# Mutations in a minibinder directed at the nuclease SfsA

The target was the archaeal DNA/RNA nuclease SfsA.

Target sequence: MEELGKVEELKDEVRWGRSRMDHLLKNSRGEVVLIEVKGCTLTRDGVALFPDAPTERGRRHLEELIRAEEKGMRAAVIFLVFRQDSRCFLPNGETDPAFEEVFFRALSRGVEIYPLLFSFNGEEVLYLRRLPLCSETK

Starting binder, 78 residues: MFRIPFKFMFLLAEAFKKNPEEAKKFIKKFVDGNYSEEELDALENLVKDAIKEKKLSKKELRSEFERNLVRIIIIYYQ

Co-folded model of the target and the binder:
Amino acid sequence: MEELGKVEELKDEVRWGRSRMDHLLKNSRGEVVLIEVKGCTLTRDGVALFPDAPTERGRRHLEELIRAEEKGMRAAVIFLVFRQDSRCFLPNGETDPAFEEVFFRALSRGVEIYPLLFSFNGEEVLYLRRLPLCSETK
Amino acid sequence: MFRIPFKFMFLLAEAFKKNPEEAKKFIKKFVDGNYSEEELDALENLVKDAIKEKKLSKKELRSEFERNLVRIIIIYYQ
Repeated sequence: MEELGKVEELKDEVRWGRSRMDHLLKNSRGEVVLIEVKGCTLTRDGVALFPDAPTERGRRHLEELIRAEEKGMRAAVIFLVFRQDSRCFLPNGETDPAFEEVFFRALSRGVEIYPLLFSFNGEEVLYLRRLPLCSETK
Repeated sequence: MFRIPFKFMFLLAEAFKKNPEEAKKFIKKFVDGNYSEEELDALENLVKDAIKEKKLSKKELRSEFERNLVRIIIIYYQ
């Protein structure tokens, strides 16, 4: 992910506000990026969907990332998609409309979204490609 | 596109705490497939010991796996 720059430092389990985020990244340009990671195993008709059940915690984490952007810090969410039949990603508004609302608000406020596609054959994890948002496809 | 031994995913956080530069070299070695059967066996034993010693739940193991996967992607694709 070229957008994150050359990584000089990566910290785990960093407190931000009232939440614990998965990573804090410092790059060679002096930028600090706050990173949240979400696993995604639900896909419907080629669309990877998060969450698979209502998630107050997931919504709260996105709101904290929005606040980080408001304070001039870069913030990102990385979605790890484990269904290789996925061609694009969207929030699961059918299951969690509140999450969907916060997701698009976060995107509009500059929170970076990186859906990454993987497969697993029982012995090895295969990184395939970065997925677009489905709103970005034809 | 790259392949990584699944067992590799469970130890990177500890490796990065001890020696980040050595951990980066280790990532590249395993992602590039430049490891021996002996190294893979040693990795399996370390994973077994770490799981037993830390008594990690399924949820904690999943979280550790996910964070380490992001770490590999970020470090390898610099």

All structures and binding effects described here were inferred by computation rather than observed in experiments.

Variant 1. The first mutations were Ile4→Thr + Ala13→Ser + Gln78→Tyr. Ile4, in the binder's strand, shared a backbone hydrogen bond with target Val125. Ala13, in the first helix, grazed target Asp12, and the terminal Gln78 rested against target Lys6. Introduced into the starting design, the set produced a loss in predicted binding and was dropped. Thr4 kept the backbone bond, Ser13 made no lasting contact, and Tyr78 hydrogen-bonded to the backbone of target Met1 and Glu2. Binder Ile73 lost touch with target Tyr127, but no single mutation could be blamed.

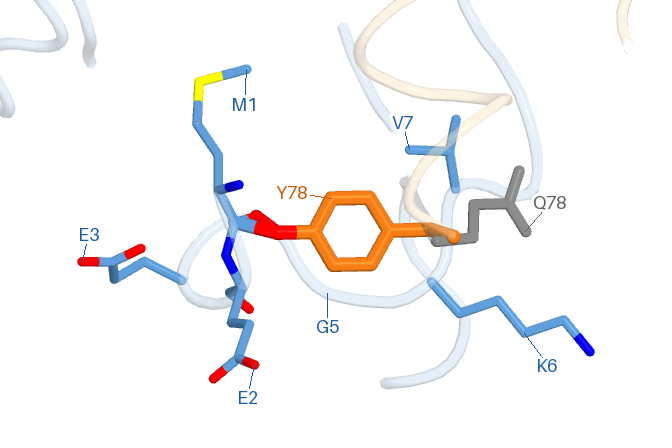
Gln78→Tyr near target Met1, Glu2 and Lys6, with the old side chain in gray, the new one in orange and target residues in blue. In every panel, a dashed line is a polar contact in that particular model; a bond that most other predictions lack is treated as absent in the text.

Variant 2. Ile73→Phe altered a position in the binder's fourth helix that lay against target Leu116, Phe118 and Tyr127. In summary, it was a predicted improvement, and this variant became the working design. Phe73 kept those partners and also reached target Met1, while binder Phe2 gained contact with target Phe118. The larger ring probably filled this hydrophobic, partly aromatic patch more completely.

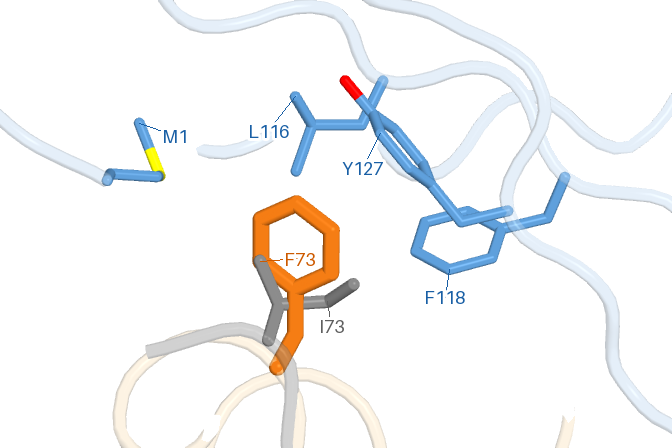
Ile73→Phe with target Met1, Leu116, Phe118 and Tyr127.

Variant 3. Ser63→Lys lengthened a fourth-helix residue that had no persistent contact with the target. The expected effect was that binding became neither stronger nor weaker, and Ser63 was retained. Lys63 formed salt bridges with target Asp22 and Glu36 and a hydrogen bond to the backbone of target Val37. The cost of desolvating the charges and restraining a flexible side chain may have cancelled their benefit.

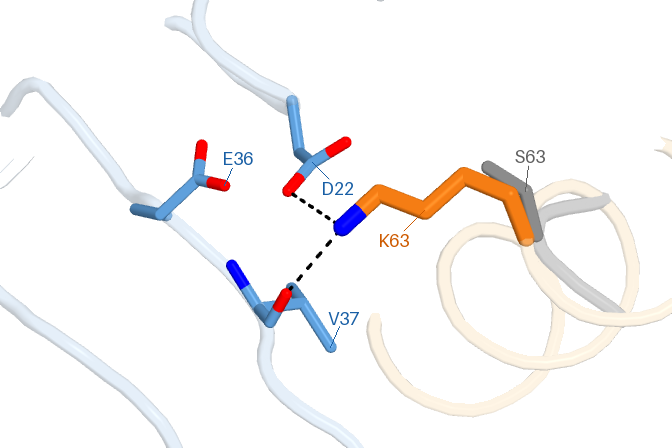
Ser63→Lys with target Asp22, Glu36 and Val37.

Variant 4. Pro5→His + Arg67→Thr + Tyr77→Trp came next. Pro5, in the binder's strand, brushed target Glu123 and Glu124. In the fourth helix, Arg67 formed salt bridges with target Glu13 and Asp22 and a hydrogen bond to the backbone of target His23, while Tyr77 met target Tyr127 and the backbone of target Met1. Once these mutations were introduced, the design became a weaker binder in the model, and they were discarded. His5 gained a hydrogen bond to the Glu123 backbone and Trp77 preserved the tyrosine's contacts, but Thr67 merely touched His23. The lost salt bridges were a plausible cause, although this was not tested separately.

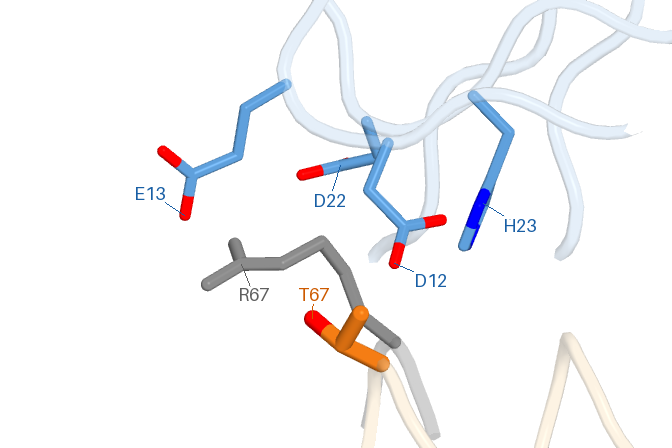
Arg67→Thr with target Glu13, Asp22 and His23.

Variant 5. Glu21→Lys reversed a charge in the binder's second helix, which only just reached target Glu8. The mutation was predicted to be affinity-reducing and was not kept. Although a positive charge might seem suited to a neighboring glutamate, Lys21 made no lasting contact with the target. The contacts did not explain the loss.

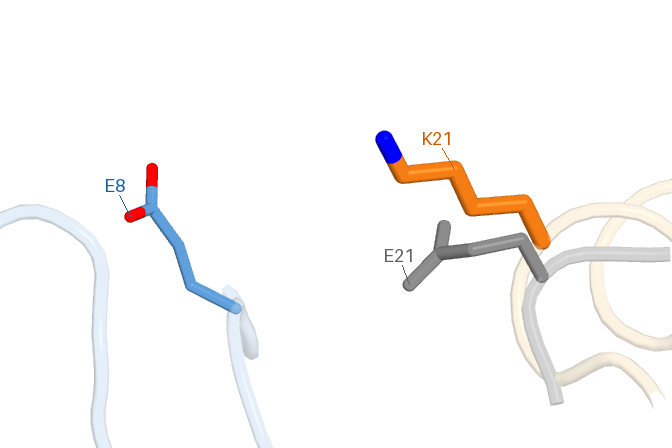
Glu21→Lys with target Glu8.

Variant 6. Glu66→Lys + Arg67→Ser + Leu69→Ile all fell in the fourth helix. Glu66 leaned on target Leu80, Arg67 paired with target Glu13 and Asp22, and Leu69 sat among target Leu80, Phe82, Phe118 and Val125. Placed in the working design, the set produced a loss in computed binding and was set aside. Lys66 and Ile69 retained their predecessors' partners, whereas Ser67 only skimmed target His23. As in variant 4, the result suggested that this acidic patch needed a long, positively charged side chain.

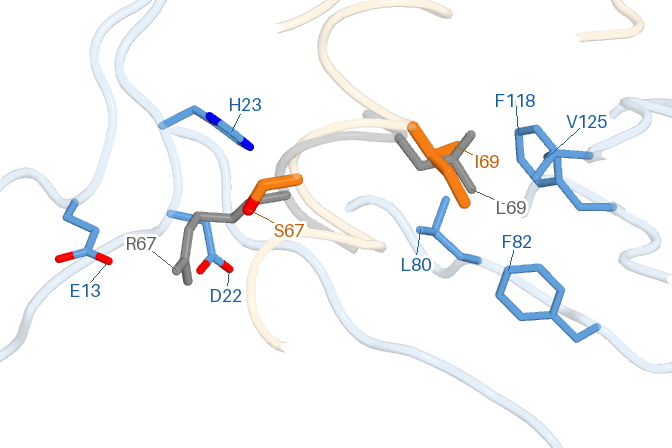
Leu69→Ile and Arg67→Ser with target Glu13, Asp22, His23, Leu80, Phe82, Phe118 and Val125.

Variant 7. Phe2→Tyr + Arg67→Phe + Val70→Ile involved the strand and the fourth helix. Phe2 lay against target Phe118 and Tyr127, Arg67 held its salt bridges, and Val70 nestled against target His23, Val37, Ile78 and Leu80. The overall result was a large predicted setback, and the working design stood. The binder could not be placed reliably, so the new contacts were unknown. Removal of the arginine's charge or crowding at position 2 or 70 could each have contributed.

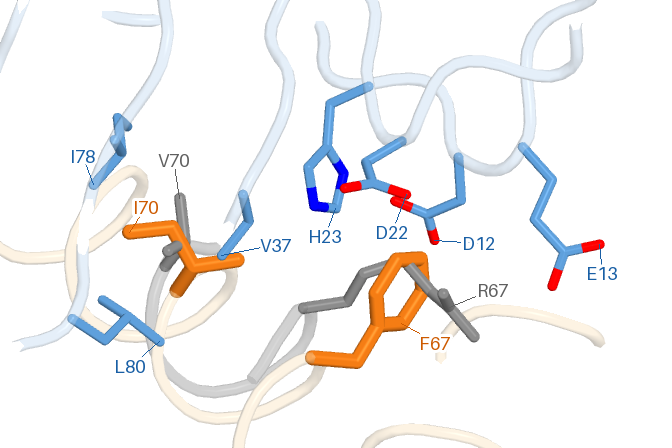
Arg67→Phe and Val70→Ile with target Glu13, Asp22, His23, Val37, Ile78 and Leu80.

Variant 8. The mutations were Phe6→Ala + Ala23→Gly + Asp32→Asn. Phe6, in the first helix, touched target Phe120 and shared a backbone hydrogen bond with target Glu123. Ala23, in the second helix, and Asp32, in a loop, had no regular target partners. The predicted effect was stronger binding, and all three mutations entered the working design. Ala6 preserved both interactions, while Gly23 and Asn32 stayed off the target. Elsewhere, binder Arg71 gained a hydrogen bond to the backbone of target Leu10, and binder Ile75 met target Val7. A smaller residue at position 6 may have let the binder settle better, but the credit belonged to the set.

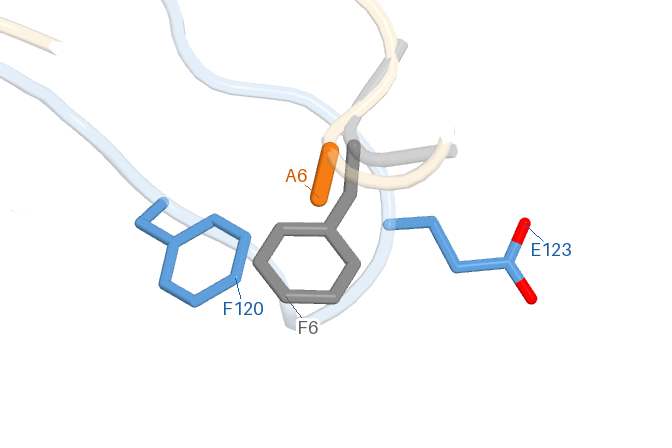
Phe6→Ala with target Phe120 and Glu123.

Variant 9. Tyr76→Lys replaced a fourth-helix residue that did not consistently touch the target. Once it was introduced, the design was predicted to be a far weaker binder, and Tyr76 stayed. No dependable bound arrangement emerged. The tyrosine may have supported the binder's own fold, but its interface contacts offered no explanation.

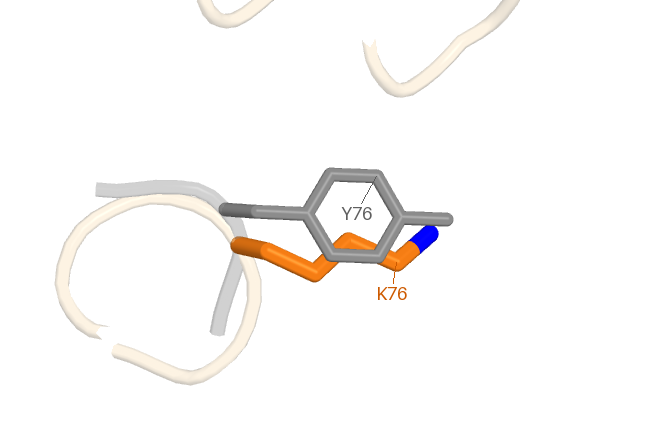
Tyr76→Lys, with no target residue near enough to be drawn.

Variant 10. Arg71→Lys conserved the charge of a fourth-helix residue that formed a salt bridge with target Asp12, touched target Leu10 and hydrogen-bonded to its backbone. The computed effect was affinity-enhancing, and Lys71 joined the working design. It gave up the hydrogen bond but kept the salt bridge and the Leu10 contact, and it added target His23. Binder Ile75 exchanged target Val7 for Leu10, and binder Val70 lost His23. The slimmer lysine perhaps fitted better between Leu10 and His23 while still satisfying the aspartate.

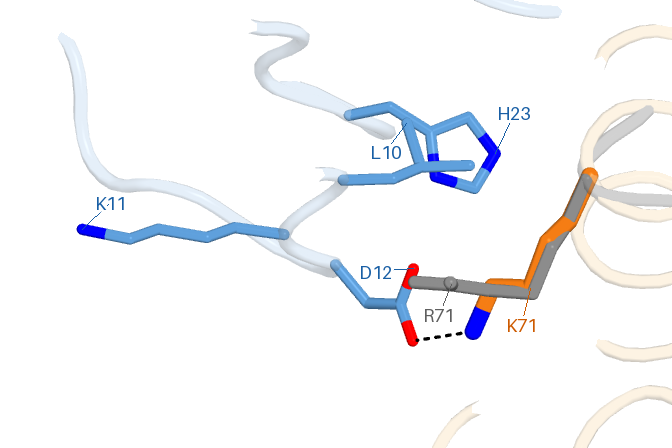
Arg71→Lys with target Leu10, Asp12 and His23.

Variant 11. Phe2→Leu removed the strand's aromatic ring, which lay against target Phe118 and Tyr127. Introduced into the working design, it produced a loss in predicted binding and was not adopted. Leu2 kept both the backbone hydrogen bond and the side-chain contact with Tyr127 but no longer reached Phe118. Leucine was probably too small to span the aromatic pair.

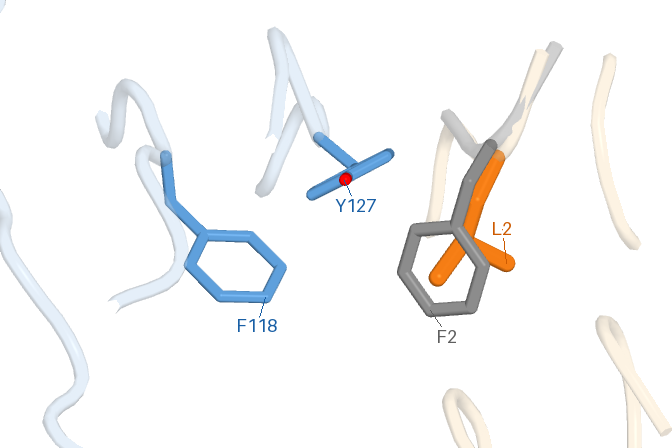
Phe2→Leu with target Phe118 and Tyr127.

Variant 12. Phe2→Leu returned in the set Phe2→Leu + Pro5→Ser + Glu39→Val. Besides the aromatic contacts of Phe2, this involved the light touch of Pro5 on target Glu123 and Glu124, and a third-helix glutamate with no target partner. Taken together, the mutations were a major predicted setback and were rejected. Leu2 now kept only its backbone bond to target Tyr127, Ser5 remained peripheral, and Val39 made no lasting contact. Binder Lys59 also came near the like-charged target Arg57. The deeper loss than in variant 11 implicated Ser5, Val39 or both, perhaps through a looser strand once the proline was gone.

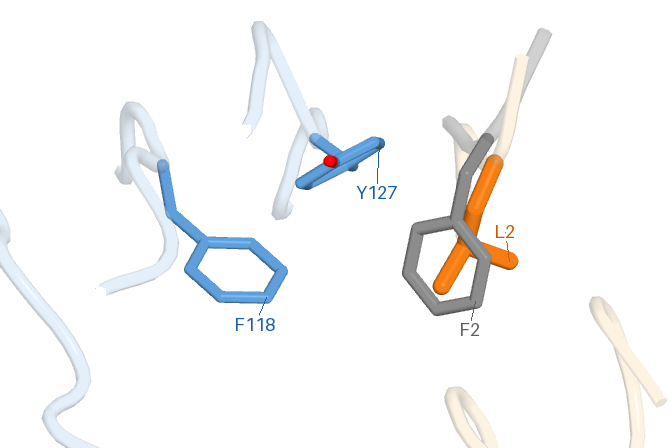
Phe2→Leu with target Phe118 and Tyr127.

Variant 13. Ala6→Tyr + Leu69→Met + Tyr77→Ile changed three interface positions. Ala6 adjoined target Phe120 and Glu123, Leu69 occupied the hydrophobic patch around target Phe82 and Phe118, and Tyr77 rested on target Tyr127. Binding was expected to become much weaker, and none was carried forward. The model gave no trustworthy complex. Renewed bulk at position 6 was one possible cause, but it could not be separated from the other changes.

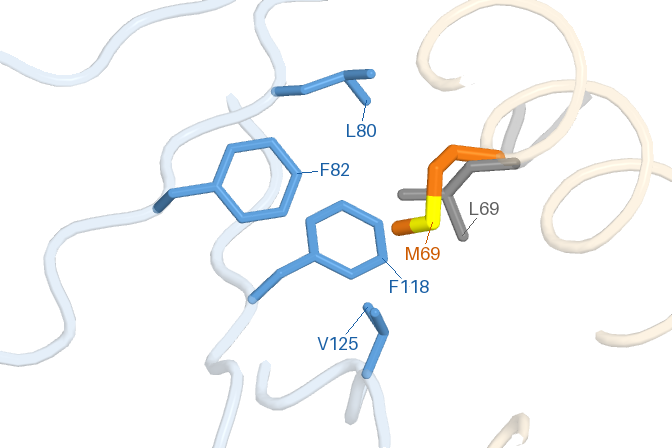
Leu69→Met with target Leu80, Phe82, Phe118 and Val125.

Variant 14. Ala6→Leu alone enlarged the residue beside target Phe120 and the Glu123 backbone. With it, the design became a much weaker binder in the prediction, so Ala6 remained. Leu6 kept the alanine's interactions and also pressed against Glu123. However, binder Met9 lost target Val125, binder Gln78 lost target Val7, and binder Glu64 approached the like-charged target Glu13. The added bulk seemed to shift the binder, a reading consistent with variants 8 and 13.

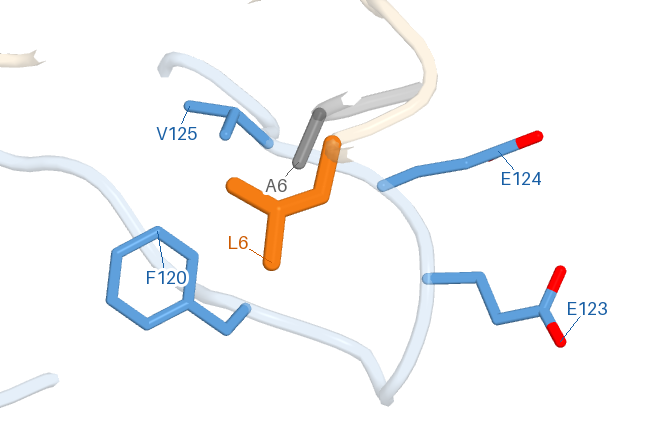
Ala6→Leu with target Phe120, Glu123, Glu124 and Val125.

Variant 15. Phe2→Leu + Pro5→Ser + Tyr76→Lys combined mutations at the strand's aromatic contact with target Phe118 and Tyr127, the proline near target Glu123 and Glu124, and the fourth-helix tyrosine that lacked a target partner. The set was computed to be strongly affinity-reducing and was discarded. As in variant 12, Leu2 held only its backbone bond and Ser5 stayed at the margin. Lys76 found no partner, and binder Met9 lost target Val125. Phe2→Leu and Tyr76→Lys had each been unfavorable alone, so both probably contributed.

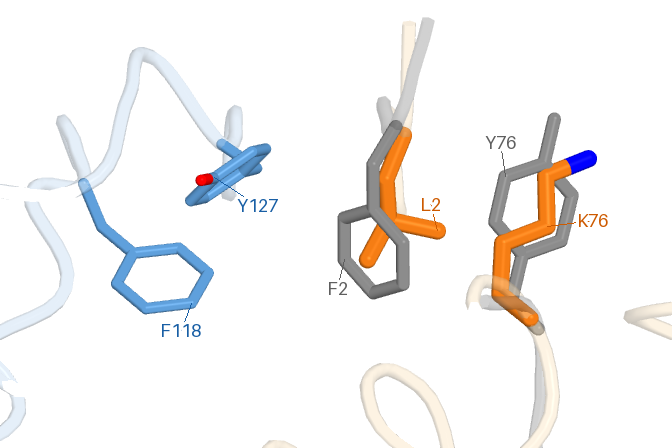
Phe2→Leu and Tyr76→Lys with target Phe118 and Tyr127.

Variant 16. In Phe2→Trp + Met9→Glu + Gln78→Phe, the original Phe2 contacted target Phe118 and Tyr127, the first-helix Met9 touched target Val125, and Gln78 lay against target Val7 and hydrogen-bonded to its backbone. Introduced into the working design, the set produced a large loss in predicted binding and was not retained. The binder's position was too uncertain to assign contacts. An oversized ring, a charge beside a hydrophobic valine and a lost hydrogen-bonding group were all possible causes.

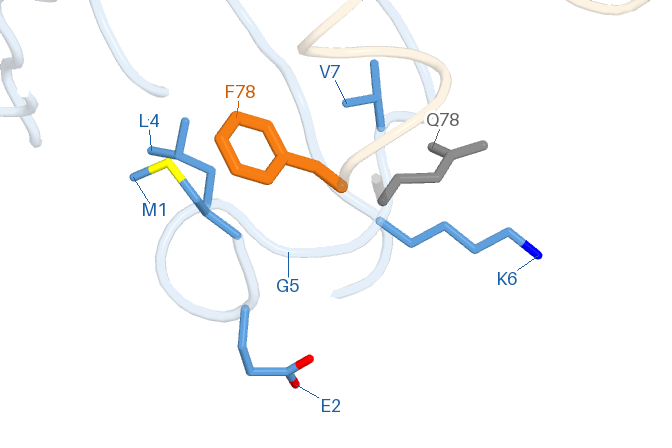
Gln78→Phe with target Met1, Glu2, Lys6 and Val7.

The best design was variant 10, which carried Phe6→Ala + Ala23→Gly + Asp32→Asn + Arg71→Lys + Ile73→Phe. It was predicted to bind far better than the starting design, with a confidently modelled interface.

Final sequence: MFRIPAKFMFLLAEAFKKNPEEGKKFIKKFVNGNYSEEELDALENLVKDAIKEKKLSKKELRSEFERNLVKIFIIYYQ

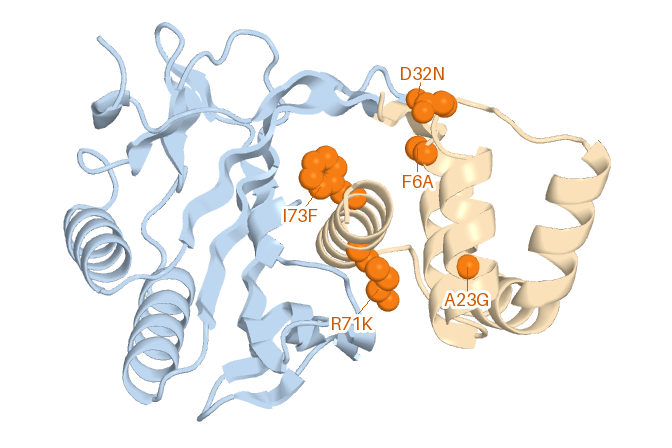
The whole final complex, with the target in pale blue, the binder in pale orange and the side chains that differ from the start as orange spheres.

The predictions favored a binder that paired its backbone with the target stretch from Glu123 to Tyr127 and laid a helix across the adjoining hydrophobic surface. Phenylalanine suited binder positions 2 and 73, against target Phe118 and Tyr127. Binder Leu69, Val70 and Ile74 supplied aliphatic contacts with target residues including Leu80, Val37 and Leu25, although none was varied alone. At the acidic edge, the favored residues were Arg67 facing target Glu13 and Asp22, and lysine rather than arginine at position 71 facing target Asp12. A small side chain was preferred at binder position 6, beside target Phe120.

The predictions argued against bulk at position 6, leucine at position 2 and, on the evidence of combined mutations only, loss of the charge at position 67. Lysine was also unfavorable in place of binder Glu21 or Tyr76, despite their minimal contact with the target, and extra salt bridges from position 63 brought no computed gain.